The starting design is an antibody Fv modelled against a bacterial HotDog ACOT-type domain-containing protein, with its CDRs spread over the target's strands and neighbouring loops.

Target sequence: MAKKELVIKVVAMPRDINPDGDMFGGWILSQMDLAAYLHVRKHTRARVVTVAIDNIVFHHPVFIGDCLICYAITEKIGRTSITVKIDVIVERKEGHAQQQVTEGRFTFVAIGEDKKPVPLING

Starting Fv: VH: EVQLQESGAELMKPGASVKISCKATGYTFTFGNVEWIKQRPGHSLEWIGEINDAIDKAYYNEKVKGKVTFTADASSNTAYMQLSSLTSEDSAVYYCARTFNMGQYWGQGTTLTVSS VL: DIELTQSPATLSVTPGDSVSLSCRASQSVSRLLHWYQQKSHESPRLLIKYAKRRESGIPSRFSGSGSGTDFTLSINSVETEDFGVYFCQQQYSRPYTFGGGTKLDIK

A model of the two together, with the target as the first chain:
Amino acid sequence: MAKKELVIKVVAMPRDINPDGDMFGGWILSQMDLAAYLHVRKHTRARVVTVAIDNIVFHHPVFIGDCLICYAITEKIGRTSITVKIDVIVERKEGHAQQQVTEGRFTFVAIGEDKKPVPLING
Amino acid sequence: EVQLQESGAELMKPGASVKISCKATGYTFTFGNVEWIKQRPGHSLEWIGEINDAIDKAYYNEKVKGKVTFTADASSNTAYMQLSSLTSEDSAVYYCARTFNMGQYWGQGTTLTVSS
Amino acid sequence: DIELTQSPATLSVTPGDSVSLSCRASQSVSRLLHWYQQKSHESPRLLIKYAKRRESGIPSRFSGSGSGTDFTLSINSVETEDFGVYFCQQQYSRPYTFGGGTKLDIK
């Protein structure tokens, strides 16, 4: 099996918490999207945009101070699109336990200056 | 719905080895964490360890170091625990467990009996 | 290893009584403390996660409280189906130890 790439390691800061002290799912998704984007840039120099986010599953909460770690693996490469699976692990601030907290799939499309799809690899 | 199905009860002789399986079925199984728990008759639950296939890591309770080995096969959605050099102290019910989509799931338990 | 001490070891009550079960950790486990119910010849069943969060499908008569080292599982108006053994588990530091259990018996 191809190895997953560790792309992002970031501390959950208090500015993105819900009233219960958990990090908002939206913040977690933004980190996953960023990780997917950074991973995709290794396959293309073209401008890419996120066109779909699928199969998001939250397994465990993320707390303030946790270290959020995003792993990426390419699942599918099309002519103009690429789909990346993101797995999110946290290292708990206290206790150092690691848990898989979220997973999801992000699809990007390469676009040209006219904003229309172009091949991922421009010759 | 997610379900964990463990392999059936085992009757083993001292010194043997056994491999207990834990197969996940239901909603999309993805790389994840499976925990293993032991319970001897009349005793509390004992955390044996866990395998996290997403990062290719296994963690063992120090009390079972050298006794157990965890593996996982993502293509078949199955986790395995192998116990070696069995003694009567290994006689117990063994559970697998995992968390998926904010829910926790347990296998039905595998009864291992080690007797001469 | 983090030790979890549950008290009392056995609690005999009549259906309709309200009870509290204690779990004390040898060091802080923050809110990474979970409660399980186990009935005879069954797998454990998660009741409360992260000290206070009731698992889906668990009746509202079950509640959890506490943080750090002292935790409580409360059952308001015990029903006959609630008799069994209750375990706490910490998920703060490996190994993720369990308490010795509290047996809830009918009086």

All structures are predictions, and every effect reported is computed from the modelled interface rather than measured. Numbering is sequential along each chain. Binder residues carry VH or VL, and all others are the target's.

CDR-H3 lies along the Val57–Pro61 loop, while CDR-H2 touches Tyr71, Ile89 and Gln98. VL covers Phe63 and much of the Glu94–Gln99 stretch, and VL Arg53 forms a salt bridge with Asp22. Each mutant is built on and compared with the incumbent, the best design so far.

VH p.Asn33Gln / VL p.Tyr92Ser ranks higher and becomes the incumbent. In CDR-H1, VH Asn33 only grazes Gln100, whereas the longer glutamine hydrogen-bonds to the main chain of Gln98 and Gln100. In CDR-L3, VL Ser92 trades the ring's packing on Glu94 and Gly95 for backbone pairing with Ala97. VH Arg98 also gains a hydrogen bond to Gln100 and a salt bridge with Glu103. Either substitution could be responsible.

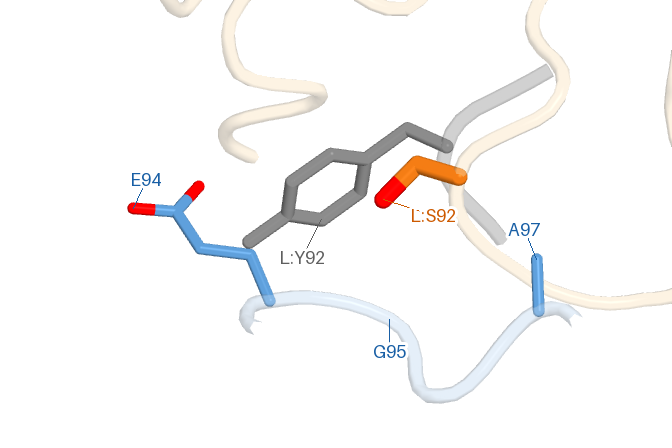
VL p.Tyr92Ser beside Glu94, Gly95 and Ala97, with the old side chain gray, the new one orange and target residues blue. The close-ups each come from a single predicted structure, whose polar contacts are dashed; the text goes by what most predictions agree on, which may be fewer bonds.

With VL p.Arg53His / p.Ser92Tyr, predicted binding is much weaker. The shorter, mostly neutral histidine loses the CDR-L2 salt bridge to Asp22. VL Tyr92 returns to Glu94 and Gly95 at the expense of the Ala97 pairing, and both losses may matter.

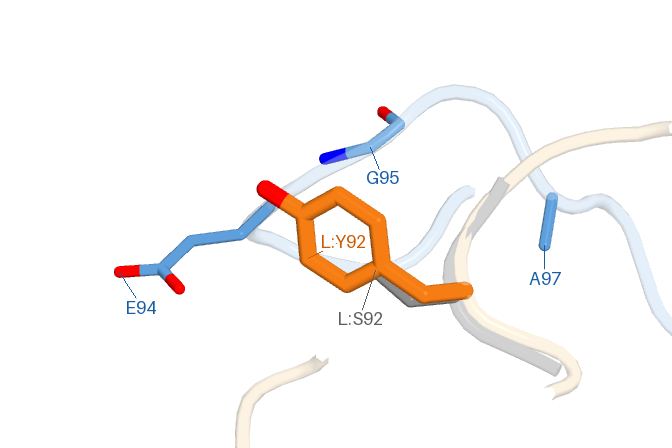
VL p.Ser92Tyr with Glu94, Gly95 and Ala97.

VL p.Arg31Trp / p.Leu32Trp ranks far lower. Both CDR-L1 tryptophans rest on Phe63, and VL Trp32 keeps the leucine's contact with Arg92. However, hydrogen bonds from VL to Arg92, Glu94 and Ala97 disappear, suggesting that the bulky rings displace their neighbours.

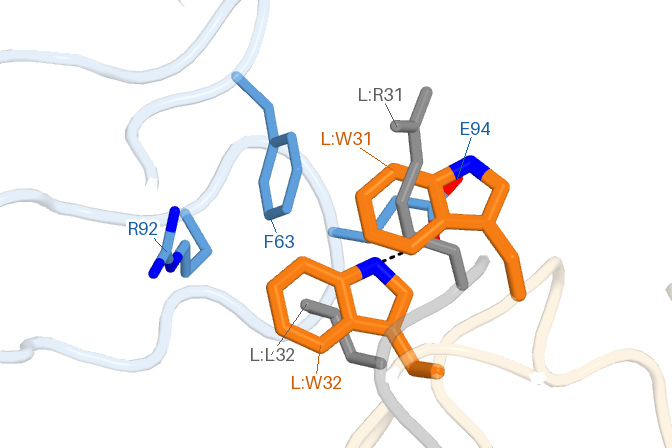
VL p.Arg31Trp / p.Leu32Trp with Phe63, Arg92 and Glu94.

The modelled interface deteriorates sharply with VH p.Ile55Tyr / VL p.Tyr96Arg. In the incumbent, VH Ile55 sits against Tyr71 and Ile89, and VL Tyr96 against Ala97. The mutant cannot be placed reliably, so its contacts offer no explanation.

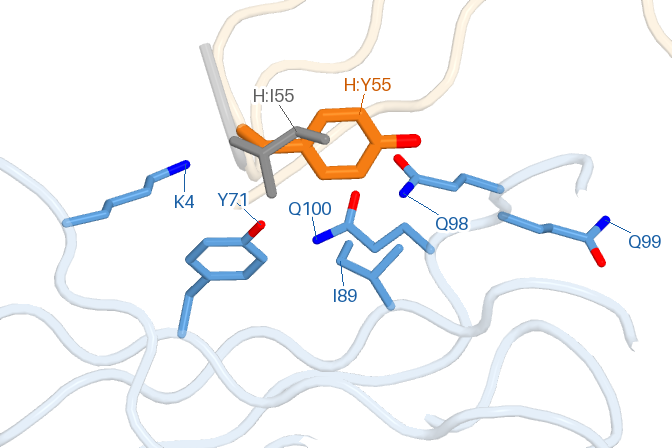
VH p.Ile55Tyr with Tyr71, Ile89 and Gln98.

Predicted binding is improved by VH p.Val34Leu / p.Phe100Tyr, and both are carried forward. VH position 34 makes no stable target contact with either side chain, and VH Tyr100 in CDR-H3 lies on Val57 and His59 just as phenylalanine does. The contacts leave the gain unexplained.

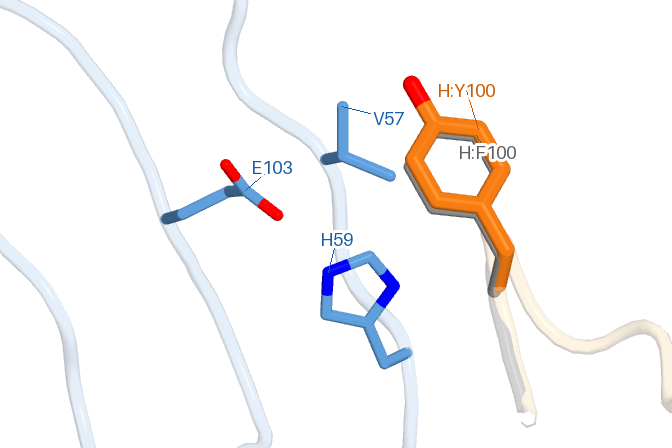
VH p.Phe100Tyr with Val57, His59 and Glu103.

VL p.Arg94Tyr / p.Tyr96Arg is expected to be a stronger binder and takes over as incumbent. VL Arg94 only brushes Gln98, but tyrosine covers Ala97 and hydrogen-bonds to the Gln98 backbone. VL Arg96 gives up the old ring's Ala97 contact and bonds to that backbone too, while VH Gln33 releases it. VL Ser92 adds pairing with His96. The substitutions may be complementary, with the ring relocating and arginine supplying a long hydrogen-bond donor.

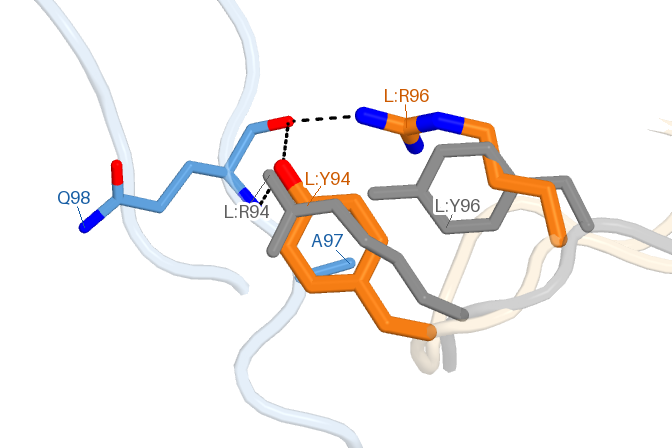
VL p.Arg94Tyr / p.Tyr96Arg with Ala97 and Gln98.

VH p.Phe29Ser / VL p.Ser92Tyr ranks much lower. VH position 29 only skims Arg105 either way. VL Tyr92 lies across Lys93–Gly95 and loses the pairing with His96 and Ala97, while VH Arg98 lets go of Gln100 and Glu103.

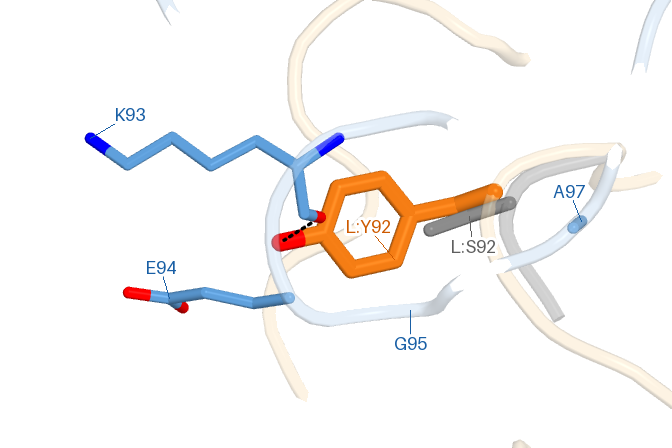
VL p.Ser92Tyr with Lys93, Glu94, Gly95 and Ala97.

For VH p.Phe29Ser / p.Asn52Ile, predicted binding is essentially unchanged, and the incumbent stays. VH Ser29 has no lasting target contact, and VH Ile52 settles on Gln98 where asparagine only grazes Ile89 and Gln100. VH Arg98 again loses its partners. Since that loss and VH Ser29 are tolerated here, VL Tyr92 is the likelier cause of the previous drop.

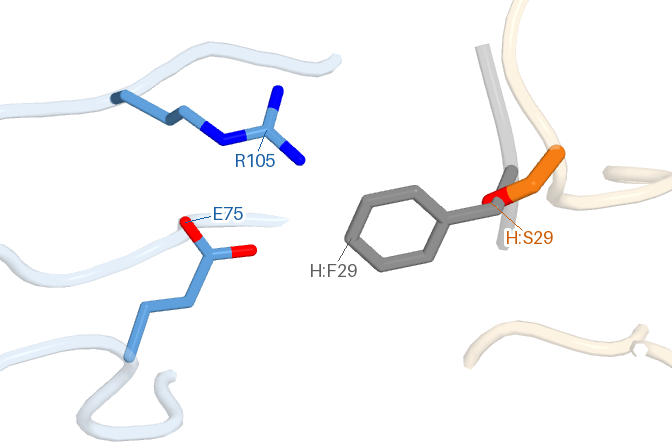
VH p.Phe29Ser with Glu75 and Arg105.

VH p.Ile55Tyr / p.Thr99Ile is expected to be a much weaker binder. VH Tyr55 keeps the Tyr71 and Ile89 contacts and adds a hydrogen bond to Gln98. VH Ile99 replaces threonine's packing on His60 with a backbone bond, and CDR-H3 loses contacts with Val57, Gln100 and Glu103. Both mutants with VH Tyr55 fare poorly, though neither isolates it.

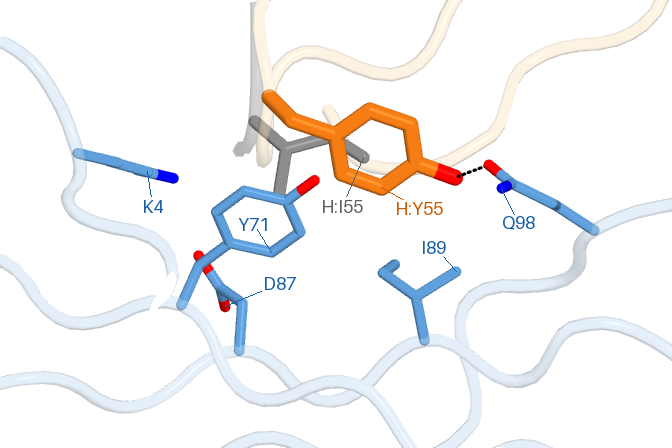
VH p.Ile55Tyr with Tyr71, Ile89 and Gln98.

Predicted binding is reduced with VH p.Ala54Ser / VL p.Tyr50Ser. VH Ser54 keeps alanine's contacts with Lys4 and Asp87 and adds a hydrogen bond to the latter. VL Ser50 in CDR-L2 cannot reproduce the tyrosine's bonds to His60 and Gln99, and scarcely reaches Pro61 and Phe63. Losing the ring probably dominates.

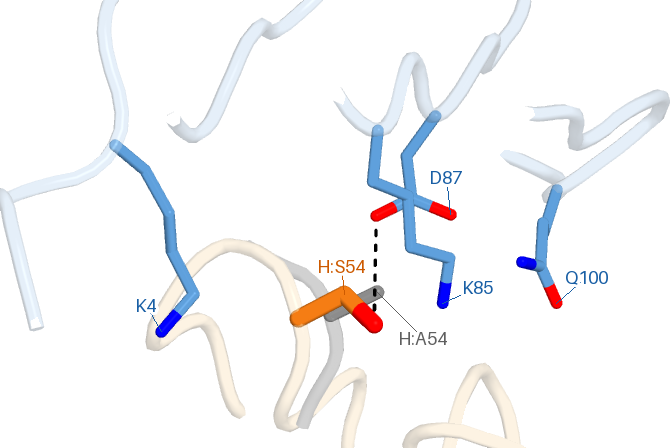
VH p.Ala54Ser with Lys4, Lys85 and Asp87.

VH p.Thr99Val / VL p.Ser30Gly ranks lower. VL position 30 remains marginal to Glu94. VH Val99, like isoleucine, swaps packing on His60 for a backbone bond, and CDR-H3 loses Val57 and Glu103. Valine is close to threonine in shape, so the hydroxyl may help position this loop.

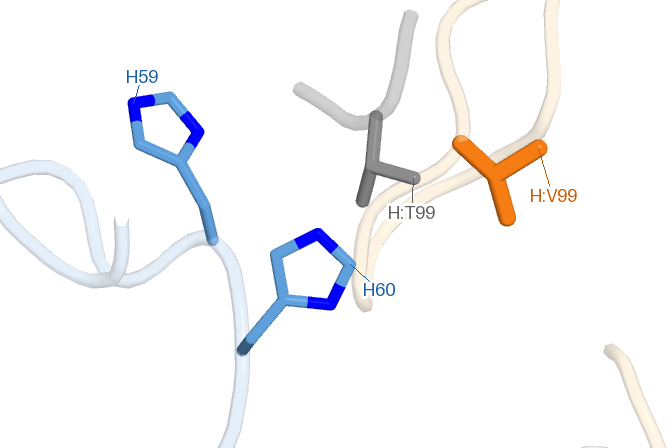
VH p.Thr99Val with His59 and His60.

With VH p.Asn101Glu / VL p.Tyr50Arg, the modelled interface deteriorates greatly. VH Glu101 keeps a backbone bond to His59 but moves from Val57 to Pro61. VL Arg50 still lies on Pro61 and Phe63 but lacks the bonds to His60 and Gln99, hinting that packing alone is insufficient there. VH also loses bonds to Gln100 and Glu103.

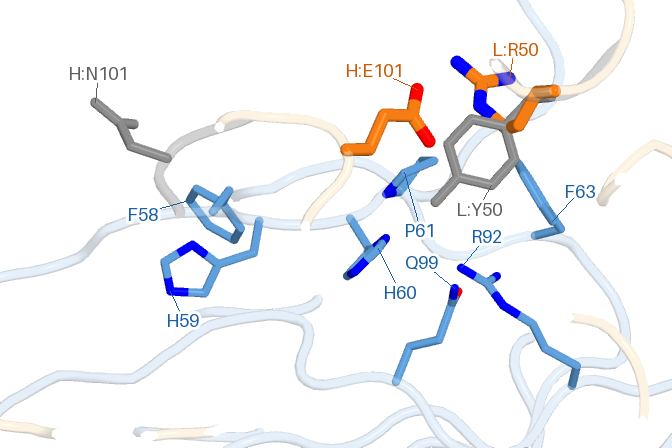
VH p.Asn101Glu / VL p.Tyr50Arg with His59, His60, Pro61, Phe63 and Gln99.

Predicted binding is weaker for VH p.Tyr59Pro / VL p.Ser93Arg. VL Arg93 touches Gly95 just as serine does, while proline removes the hydrogen bond from VH Tyr59 to Gln98. CDR-H2 appears to shift: VH Ile55 leaves Tyr71, and VH Asp53 gains a salt bridge with Lys4 but approaches the like-charged Asp87.

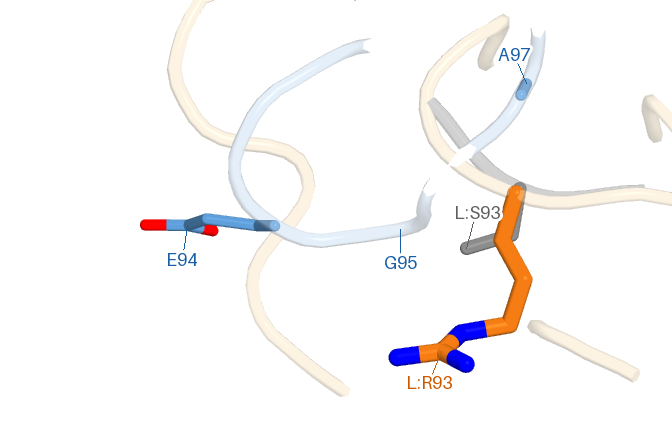
VL p.Ser93Arg with Glu94, Gly95 and Ala97.

VH p.Ile55Glu / VL p.Arg53Leu ranks lower. VH Glu55 hydrogen-bonds to Tyr71 and Gln98 but gives up the nonpolar contact with Ile89, and VH Asp53 again nears Asp87. VL Leu53, like histidine, forfeits the Asp22 salt bridge, suggesting that positive charge is useful there.

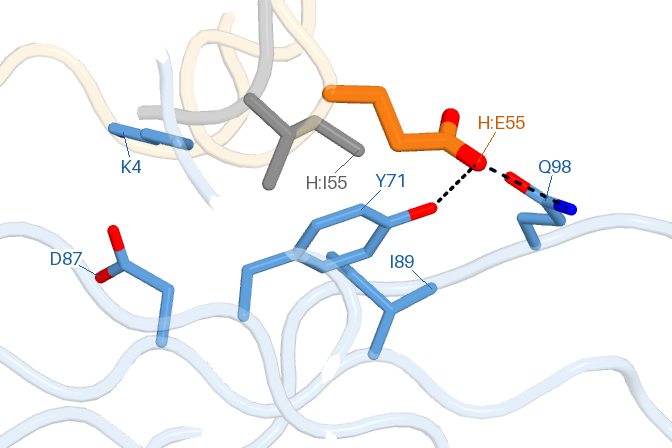
VH p.Ile55Glu with Tyr71, Ile89 and Gln98.

Predicted binding is greatly reduced by VH p.Gln33Thr / p.Met102Val. VH Gln33 bonds to Gln100, and VH Met102 pairs with the Phe58 backbone while lying along Phe58–His60. Neither short, branched replacement holds a target contact, so reach probably matters at one or both positions.

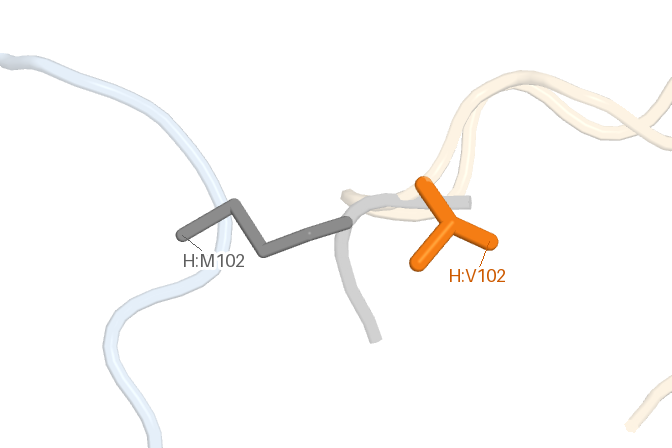
VH p.Met102Val, with the old binder laid onto the new pose and no target residue near enough to draw.

VH p.Ala54Val / VL p.Ser92Tyr ranks far lower. VH Val54 extends its packing beyond Asp87 to Tyr71, Ile89 and Gln100, but loses the backbone bond to Lys4, and VH Ile55 comes off Ile89. VL Tyr92 again favors Glu94 and Gly95 over pairing with His96 and Ala97, a plausible shared cause whenever it is restored.

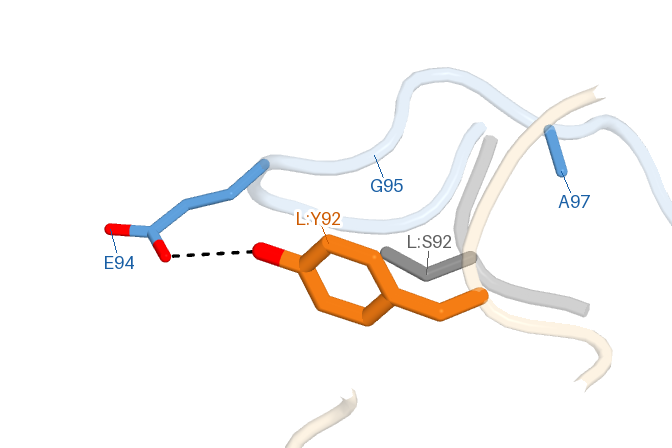
VL p.Ser92Tyr with Glu94, Gly95 and Ala97.

VH p.Gly32Glu / VL p.Tyr50Glu is expected to be a far weaker binder. Where glycine only grazes Gln100, VH Glu32 presses on it and forms a salt bridge with Lys85, but sits near the negative Asp87. VL Glu50 retains only the Pro61 contact, and VH loses bonds to Gln100 and Glu103. Charge repulsion and the missing ring may both contribute.

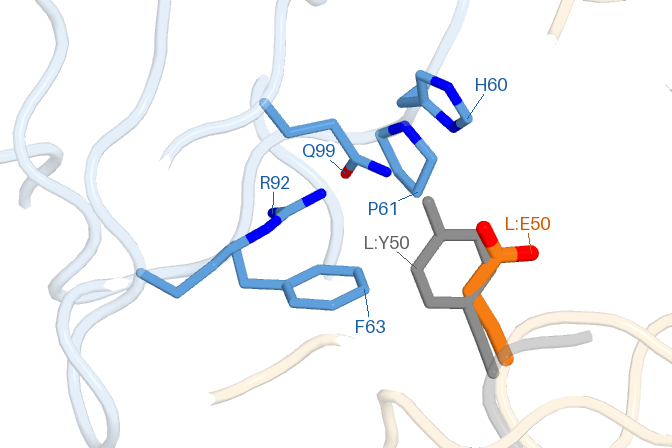
VL p.Tyr50Glu with His60, Pro61, Phe63 and Gln99.

The best design overall combines VH p.Asn33Gln / p.Val34Leu / p.Phe100Tyr with VL p.Tyr92Ser / p.Arg94Tyr / p.Tyr96Arg. It ranks far higher than the start, and its interface is predicted with confidence.

Final Fv: VH: EVQLQESGAELMKPGASVKISCKATGYTFTFGQLEWIKQRPGHSLEWIGEINDAIDKAYYNEKVKGKVTFTADASSNTAYMQLSSLTSEDSAVYYCARTYNMGQYWGQGTTLTVSS VL: DIELTQSPATLSVTPGDSVSLSCRASQSVSRLLHWYQQKSHESPRLLIKYAKRRESGIPSRFSGSGSGTDFTLSINSVETEDFGVYFCQQQSSYPRTFGGGTKLDIK

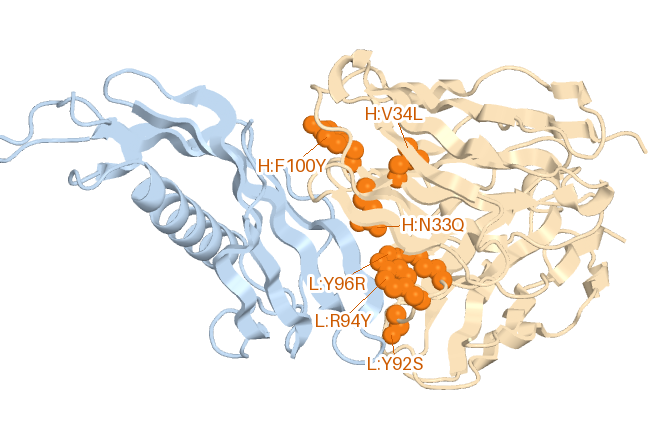
The whole final complex, with the target pale blue, the binder pale orange and side chains that differ from the start as orange spheres.

For this target, the predictions favor hydrogen bonds to the exposed backbone from Gly95 to Gln100, using a small serine at VL 92, tyrosine at VL 94, arginine at VL 96 and glutamine at VH 33. Along Val57–Phe63, they favor threonine, tyrosine, asparagine and methionine at VH 99–102, plus a tyrosine at VL 50 that both packs and hydrogen-bonds. Nonpolar VH Ile55 against Tyr71 and Ile89, VH Tyr59 bonded to Gln98, and positive VL Arg53 opposite Asp22 complete the site.

They disfavor tyrosine at VL 92, paired tryptophans in CDR-L1, loss of the VL 50 ring, nonpolar residues at VH 99, shortening of VH 33 and VH 102 together, and acidic groups near Asp87. Because every substitution comes with a partner, these preferences for individual positions remain inferences.